Scientist: The target is the plasmid replication, integration and excision activator from Actinomycetes: MAIQKGHRFPMEHADAFPRGLMLLGPIGPDMEFERPNVQKADPATGLRQWAGAVSDPDEPKAKRASFVVTFLAEVQPVPSTPELVAGSGIRMIELEGLTAEPRRMGQGEYTYVGYVYRATGIRGDVNSPAPVSKSSSAPRGETVKAGA

The starting binder is an antibody Fv: VH: DVQLQESGPSLVKPSQTLSLTCSVTGDSITDNIWSWIRKFPGNRLEYMGFVSLDGRLSYNPSLKSRISITRDTSKNQYYLDLNSVTTEDTATYYCANFFGDYWGQGTLVTVSA VL: DIVLTQSPATLSVTPGNSVSLSCRASQSVSSPLHWYQQKSHESPRLLIKYASILLSGIPSRFSGSGSGTDFTLSINSVETEDFGMYFCQQLGKLPLTFGGGTKLEIK

Predicted starting complex, target first:
């Protein structure tokens, strides 16, 4: 069966953002336009939607360097990384559960394929369990055998 | 297409407040960090301050008691107020995003009696 | 404050020759050092971000290098359109600062 429109392609963060990704401020609830006190829910997963403005330092085209990532989570993602410049709100982040959805962008005769980025969280989120390092003998989510 | 445009008076008297507006089109003001920068005669650039996405402010300490940056998200604008100006505040004033990708055209403000 | 010292203050060059512009920081700046070009009566134009990343639309004859305290903007085969002021800016530590500039002029 061919890939259908709206498919969300899983991606590794390092493949999408090889020089990292900067979160520009707090991740806030993504509200419905027509009902501004109702937070959007993702129709595919049922999870609440959150929005984070980000910047890709590797992107040479200014218009494409800054965009919004949609987070699919029941609780607000809260990064634990320090601010790069005090007072700026800018933090380097690593996305978890990253997907890219190809989407036609632009207007009129000048359209192009862009991507809608979604994530389920941020590595080292204040509410997330500690991740298992890839250099360990166990992948993430496996129980590590205790010594003895 | 993101565009920034400064507006405000070109002449301000000493001791008054210099007030400028930056109008942003082609993007939401809440999706970037916005700044004010000025260029003095003699080609010296000074970073005046910025406002973060969630409204936090950072001011150059040399201006801290005189500068105010505010924004109006409903108008997609942000503002500079510089109190108690002197002739040394004569400069071209620019609005720009924090990363320097987008700049306004600049507005010359002369402080003269 | 991090002081950015640009040298030389003025650089005269015959078109076709290559040049290097220096920006030296008084303290280490990791990578958030940007280079701007400003021509008469124009706004600054970002050329290079994060020391070495060339912006779209900037000619490939421009390149940036360096880290820590010593940064260089290189222009291979200068063209007449390249004359003007060049500024570096650090975004690593408050207050954010610019260098004093290098004027690139025709010899």
């Amino acid at each position: 069966m061919a890939i259908q429109k709206g498919h969300r392609f899983p991606m590794e963060h390092a493949d999408a953002f090889p020089r990292g990704l900067m979160l520009l401020g707090p991740i806030g609830p993504d509200m419905e336009f027509e009902r501004p006190n109702v937070q959007k829910a993702d129709p595919a997963t049922g999870l609440r939607q959150w929005a984070g403005a980000v910047s890709d330092p590797d992107e040479p085209k200014a218009k494409r360097a800054s965009f919004v990532v949609t987070f699919l989570a029941e609780v607000q993602p809260v990064p634990s990384t320090p601010e790069l410049v005090a007072g700026s709100g800018i933090r380097m982040i690593e996305l978890e559960g990253l997907t890219a959805e190809p989407r036609r962008m632009g207007q009129g005769e000048y359209t192009y394929v862009g991507y809608v980025y979604r994530a389920t969280g941020i590595r080292g989120d204040v509410n997330s369990p500690a991740p298992v390092s890839k250099s360990s003998s166990a992948p993430r989510g496996e129980t590590v055998k205790a010594g003895a | 297409d993101v565009q920034l445009q400064e507006s405000g008076p070109s002449l301000v008297k000493p001791s008054q407040t210099l007030s400028l507006t930056c109008s942003v089109t082609g993007d939401s003001i809440t999706d970037n960090i916005w700044s004010w920068i000025r260029k003095f005669p003699g080609n010296r650039l000074e970073y005046m301050g910025f406002v973060s996405l969630d409204g936090r402010l950072s001011y150059n300490p040399s201006l801290k008691s005189r500068i105010s940056i505010t924004r109006d998200t409903s108008k997609n604008q942000y503002y500079l107020d510089l109190n108690s100006v002197t002739t040394e505040d004569t400069a071209t004033y620019y609005c720009a995003n924090f990363f320097g990708d987008y700049w306004g055209q600049g507005t010359l403000v002369t402080v003269s009696a | 404050d991090i002081v950015l010292t640009q040298s030389p203050a003025t650089l005269s060059v015959t078109p076709g020759n290559s040049v290097s512009l220096s920006c030296r920081a008084s303290q280490s700046v990791s990578s958030p050092l940007h280079w701007y070009q400003q021509k008469s009566h124009e706004s600054p134009r970002l050329l290079i971000k994060y020391a070495s990343i060339l912006l779209s639309g900037i000619p490939s004859r421009f390149s940036g290098s360096g880290s820590g305290t010593d940064f260089t903007l290189s222009i291979n085969s200068v063209e007449t359109e390249d004359f003007g002021m060049y500024f570096c800016q650090q975004l690593g530590k408050l207050p954010l600062t610019f260098g004093g500039g290098t004027k690139l002029e025709i010899k």

How does it sit, numbering each chain sequentially?

Colleague: All structures and binding changes here are computed predictions, not measurements. Heavy F99 lies against target M22, L24, S55 and I90, with heavy I33 and F98 also meeting target I90. Heavy CDR-H2 reaches target L24 to P26, G87 and S88. Light K49 and S56 hydrogen-bond to the target backbone at E59 and P60, respectively. This design is our first reference.

Scientist: What comes of D to H at heavy 101 with L to F at light 94?

Colleague: Predicted binding is greatly reduced. The histidine still meets target A62, while the phenylalanine keeps target V85 but loses A86. The pose shifts, perhaps to accommodate the larger ring, though neither swap is isolated.

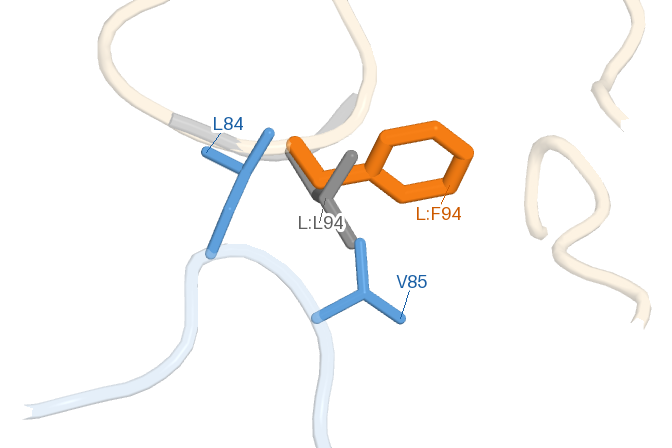
L to F at light 94 near target L84 and V85, overlaid on the new pose, with the old side chain gray, the new orange and the target blue. Dashes in these pictures mark polar contacts in a single prediction; the text goes by what most predictions agree on, which may be fewer bonds.

Scientist: And R to Y at heavy 56 with F to D at heavy 99?

Colleague: That scores far below the reference, with no reliable placement. Tyrosine cannot replace the arginine's salt bridge to target E83, and aspartate would put a charge into the hydrophobic patch the phenylalanine covers.

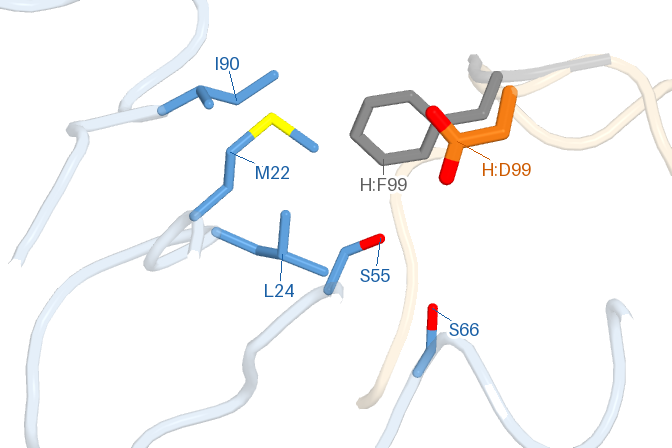
F to D at heavy 99, overlaid on the earlier pose beside target M22, L24 and I90.

Scientist: What about K to Y at light 49 and S to Y at light 56?

Colleague: The step is computed to be very unfavorable. Both original residues bond to the backbone of one target loop. Two rings may disturb that fit, but the pose is too uncertain to tell.

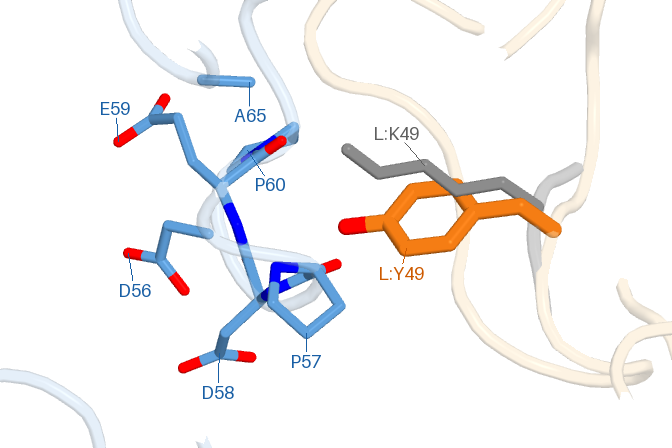
K to Y at light 49, overlaid on the earlier pose near target P57 to P60.

Scientist: And S to R at light 56 alone?

Colleague: It is predicted to destabilize the complex strongly. Arginine touches target P60 but loses the backbone hydrogen bond and the target K61 contact. Light K49 also loses its bond to target E59, suggesting a disturbance along the loop.

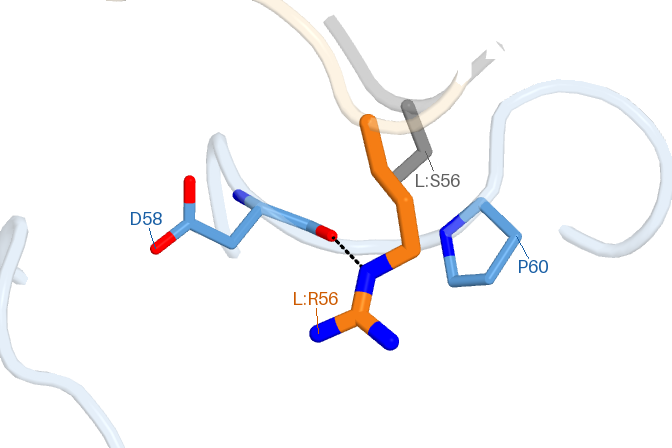
S to R at light 56, overlaid on the new pose near target D58 and P60.

Scientist: How about L to F at heavy 53 with G to R at light 92?

Colleague: Predicted binding is sharply reduced, and no dependable pose emerges. The leucine rests on target L24 and G25, while the glycine grazes target L84 and V85. Either larger replacement might crowd its site.

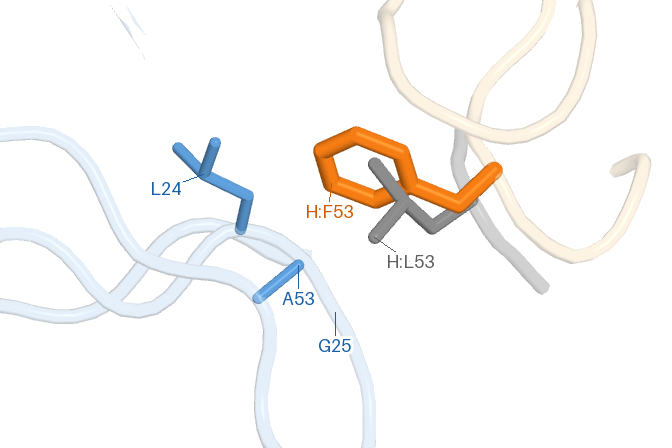
L to F at heavy 53 beside target L24, G25 and A53.

Scientist: Take D to R at heavy 101 with light swaps L to V at 55, S to N at 56 and L to P at 94.

Colleague: Together they score far below the reference. They reverse a charge beside target A62 and alter residues facing target P60 and V85. Without a trustworthy structure, the cause stays open.

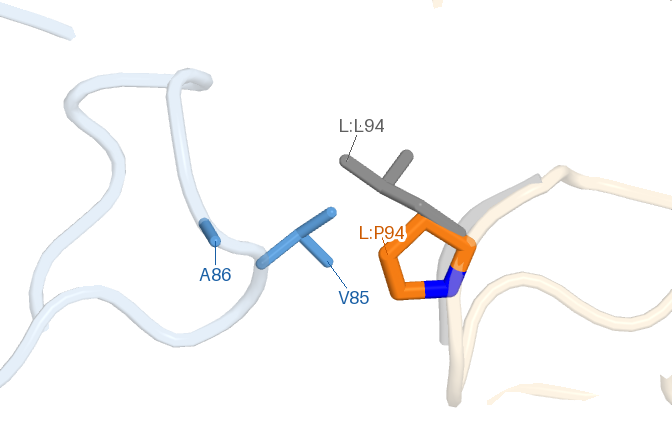
L to P at light 94, overlaid on the earlier pose near target V85 and A86.

Scientist: What does D to E at heavy 101 do?

Colleague: It is predicted to stabilize the complex and becomes the reference. This CDR-H3 residue keeps its charge and its contact with target A62. Elsewhere, heavy D1 gains a salt bridge to target K63, and heavy F98 meets target V85. The extra methylene may let its surroundings settle differently.

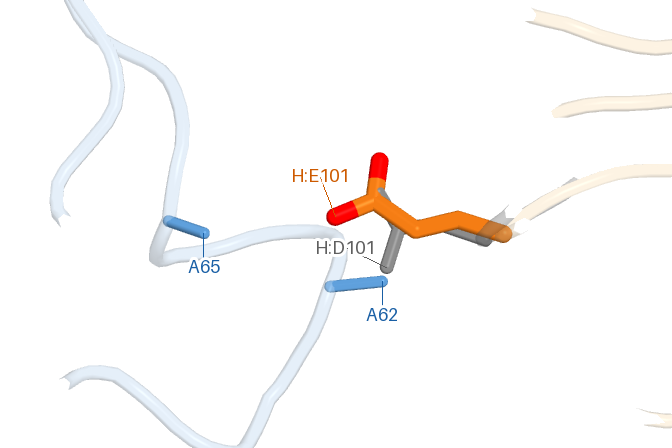
D to E at heavy 101 beside target A62 and A65.

Scientist: Next, heavy L to I at 53 and F to L at 99, with light S to G at 52 and L to Y at 54?

Colleague: Predicted binding is essentially unchanged, so the reference stays. Isoleucine preserves contact with target L24 and G25, and both light positions remain peripheral. The smaller heavy L99 only skims the hydrophobic patch, a loss possibly offset by gains such as a hydrogen bond from heavy E101 to target S66.

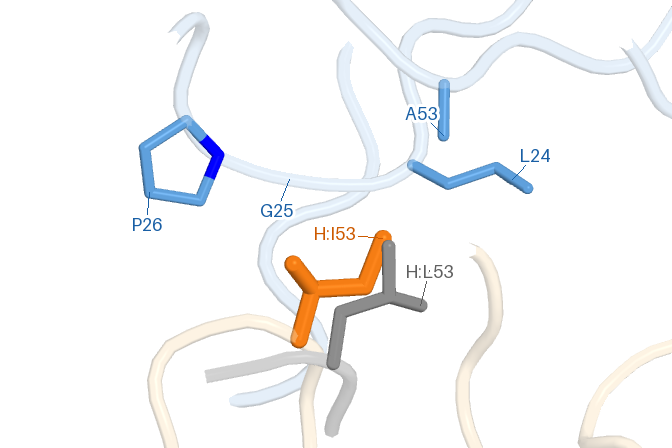
L to I at heavy 53 near target L24, G25 and P26.

Scientist: And S to A at heavy 52 with L to V at heavy 53?

Colleague: The pair scores above the reference, and both are carried forward. Alanine largely withdraws from target S88, valine retains target L24 and G25, and light L94 gains target G87. Compact side chains may suit this loop, but several other contacts disappear, so the gain has no clear explanation.

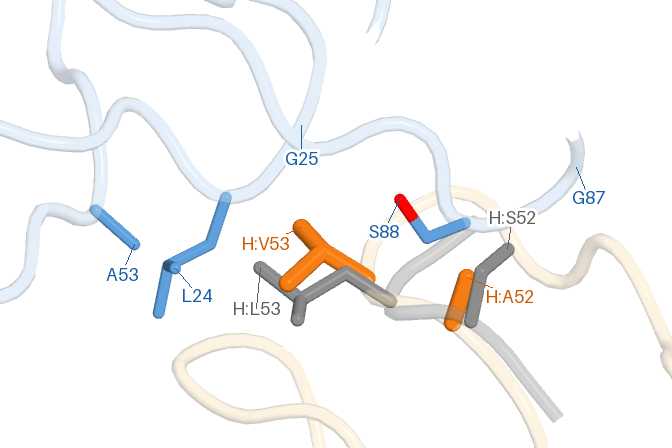
S to A at heavy 52 and L to V at heavy 53 near target L24, G25 and S88.

Scientist: What follows from Y to L at light 50 and S to M at light 56?

Colleague: They are computed to be strongly unfavorable. Leucine still meets target P57, but methionine, like arginine earlier, loses the backbone bond to target P60 and contact with K61. That repetition suggests these interactions matter. Heavy F99 also loses some packing.

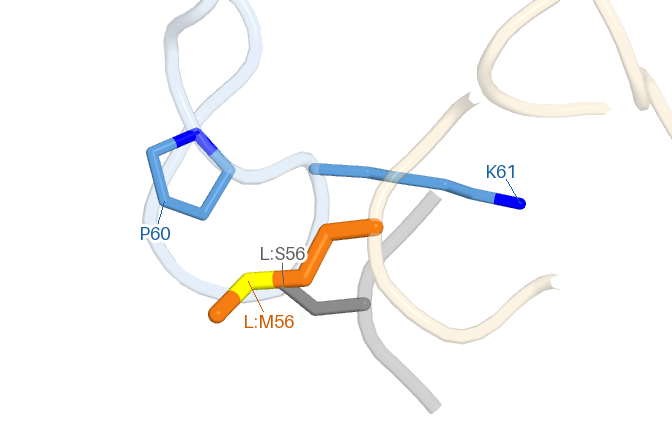
S to M at light 56 beside target P60 and K61.

Scientist: Consider heavy I to S at 33 and Y to G at 102, plus L to I at both light 54 and 91.

Colleague: Predicted binding is much reduced, leaving the placement unresolved. Serine removes hydrophobic bulk facing target I90, and glycine replaces a tyrosine that bonds to the target backbone at A62 and K63. Either could contribute.

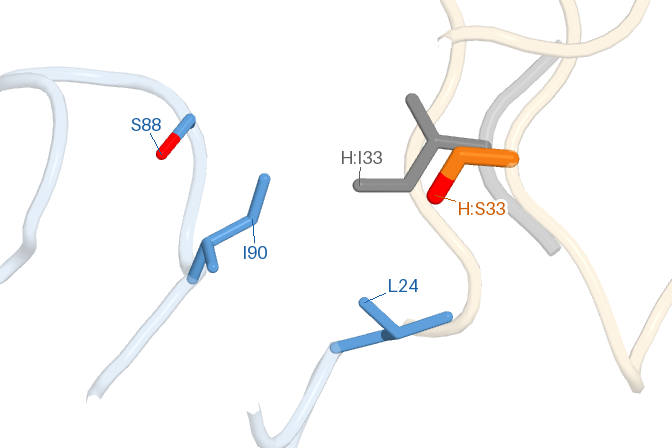
I to S at heavy 33, overlaid on the earlier pose near target L24, S88 and I90.

Scientist: And A to N at heavy 52, with light K to V at 49, Y to K at 50 and K to M at 93?

Colleague: This step scores far below the reference and yields no credible pose. Valine's side chain cannot hydrogen-bond to target E59, and the aromatic ring against target P57 is gone, plausibly loosening that loop's fit.

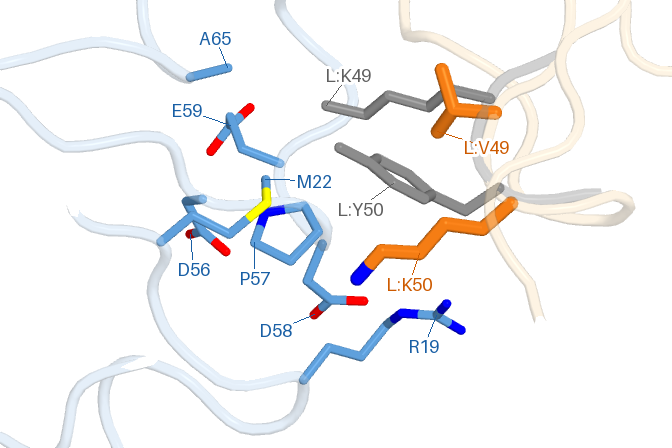
K to V at light 49 and Y to K at light 50, overlaid on the earlier pose near target M22, P57 and E59.

Scientist: What about A to V at light 51?

Colleague: It scores about level with the reference and is not kept. Neither residue makes lasting contact with the target.

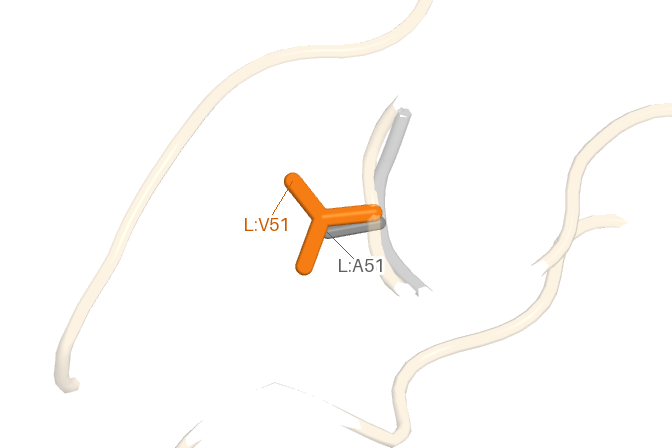
A to V at light 51, with no target residue close enough to draw.

Scientist: Then heavy D to Y at 31 and V to E at 53, with light K to V at 49 and L to F at 55?

Colleague: These are predicted to destabilize the complex greatly. The geometry is uncertain, but glutamate would bring charge beside hydrophobic target L24, and the lysine bonding to target E59 is again removed.

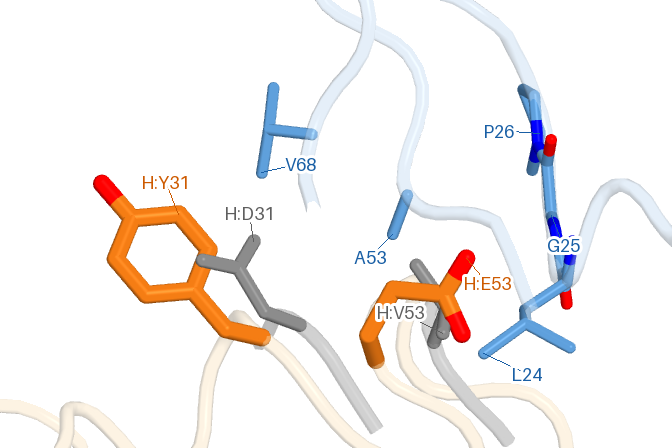
D to Y at heavy 31 and V to E at heavy 53, overlaid on the earlier pose near target L24, A53 and V68.

Scientist: How about heavy D to R at 31 and L to T at 57, with light P to L at 32 and L to M at 55?

Colleague: Predicted binding is improved, and all four join the reference. Heavy R31 now rests against target V68, light L32 in CDR-L1 reaches target L84, and light M55 fits against target P60 and A62. Their predecessors make little or no contact, while heavy 57 still has no steady partner. Added packing may outweigh the lost salt bridge between heavy R56 and target E83, though no single swap can be credited.

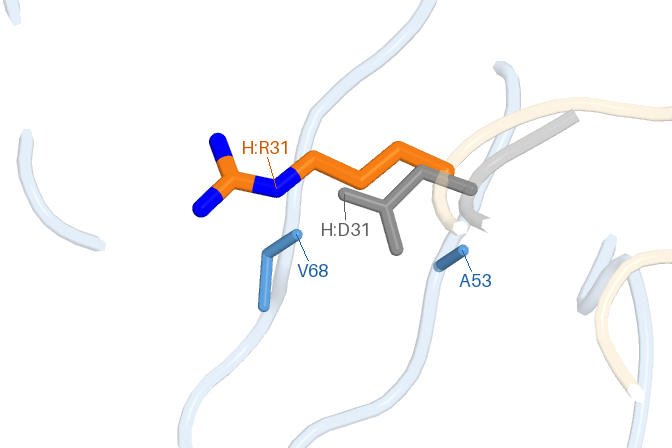
D to R at heavy 31 beside target A53 and V68.

Scientist: And heavy D to I at 54 and Y to Q at 102, with light M to I at 55 and S to Y at 56?

Colleague: That scores below the reference. Heavy I54 keeps target P26, and light Y56 keeps the backbone bond to target P60, so bulk there need not break it. The likelier costs are heavy Q102 losing the bonds to target A62 and K63, and light I55 retreating from target P60 and A62.

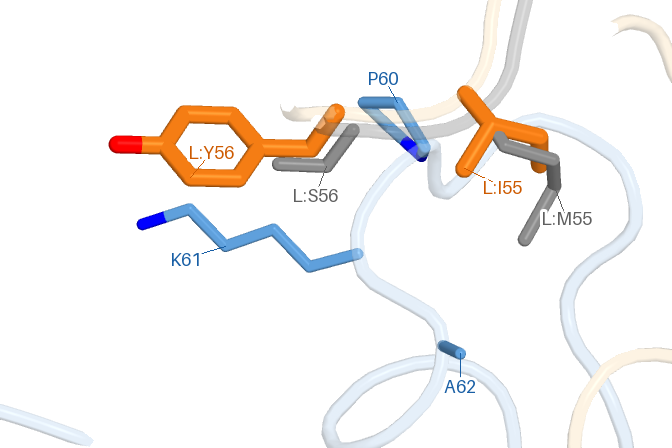
M to I at light 55 and S to Y at light 56 near target P60, K61 and A62.

Scientist: Which design is best overall?

Colleague: The one carrying heavy R31, A52, V53, T57 and E101 with light L32 and M55. It scores far above the start, with a confidently predicted interface: VH: DVQLQESGPSLVKPSQTLSLTCSVTGDSITRNIWSWIRKFPGNRLEYMGFVAVDGRTSYNPSLKSRISITRDTSKNQYYLDLNSVTTEDTATYYCANFFGEYWGQGTLVTVSA VL: DIVLTQSPATLSVTPGNSVSLSCRASQSVSSLLHWYQQKSHESPRLLIKYASILMSGIPSRFSGSGSGTDFTLSINSVETEDFGMYFCQQLGKLPLTFGGGTKLEIK

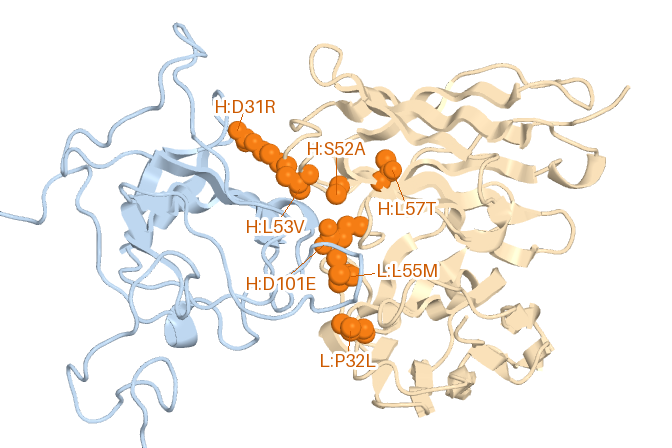
The final complex, with the target pale blue, the binder pale orange and side chains differing from the start as orange spheres.

Scientist: So what does this target want from a binder?

Colleague: The predictions favor hydrophobic cover over target M22, L24 and I90, supplied by heavy I33, F98 and F99 and a compact aliphatic residue at heavy 53. Along target E59 to K63, they favor hydrogen bonds to the backbone from light K49, light S56 and heavy Y102, with glutamate at heavy 101, the only gain traced to one swap. Longer side chains at heavy 31 and light 32 and 55 appear to help as a group by extending the packing.

They disfavor arginine at light 56 and, with less certainty because swaps come together, acids against the hydrophobic patch, histidine or arginine at heavy 101, and replacing light K49 or heavy Y102.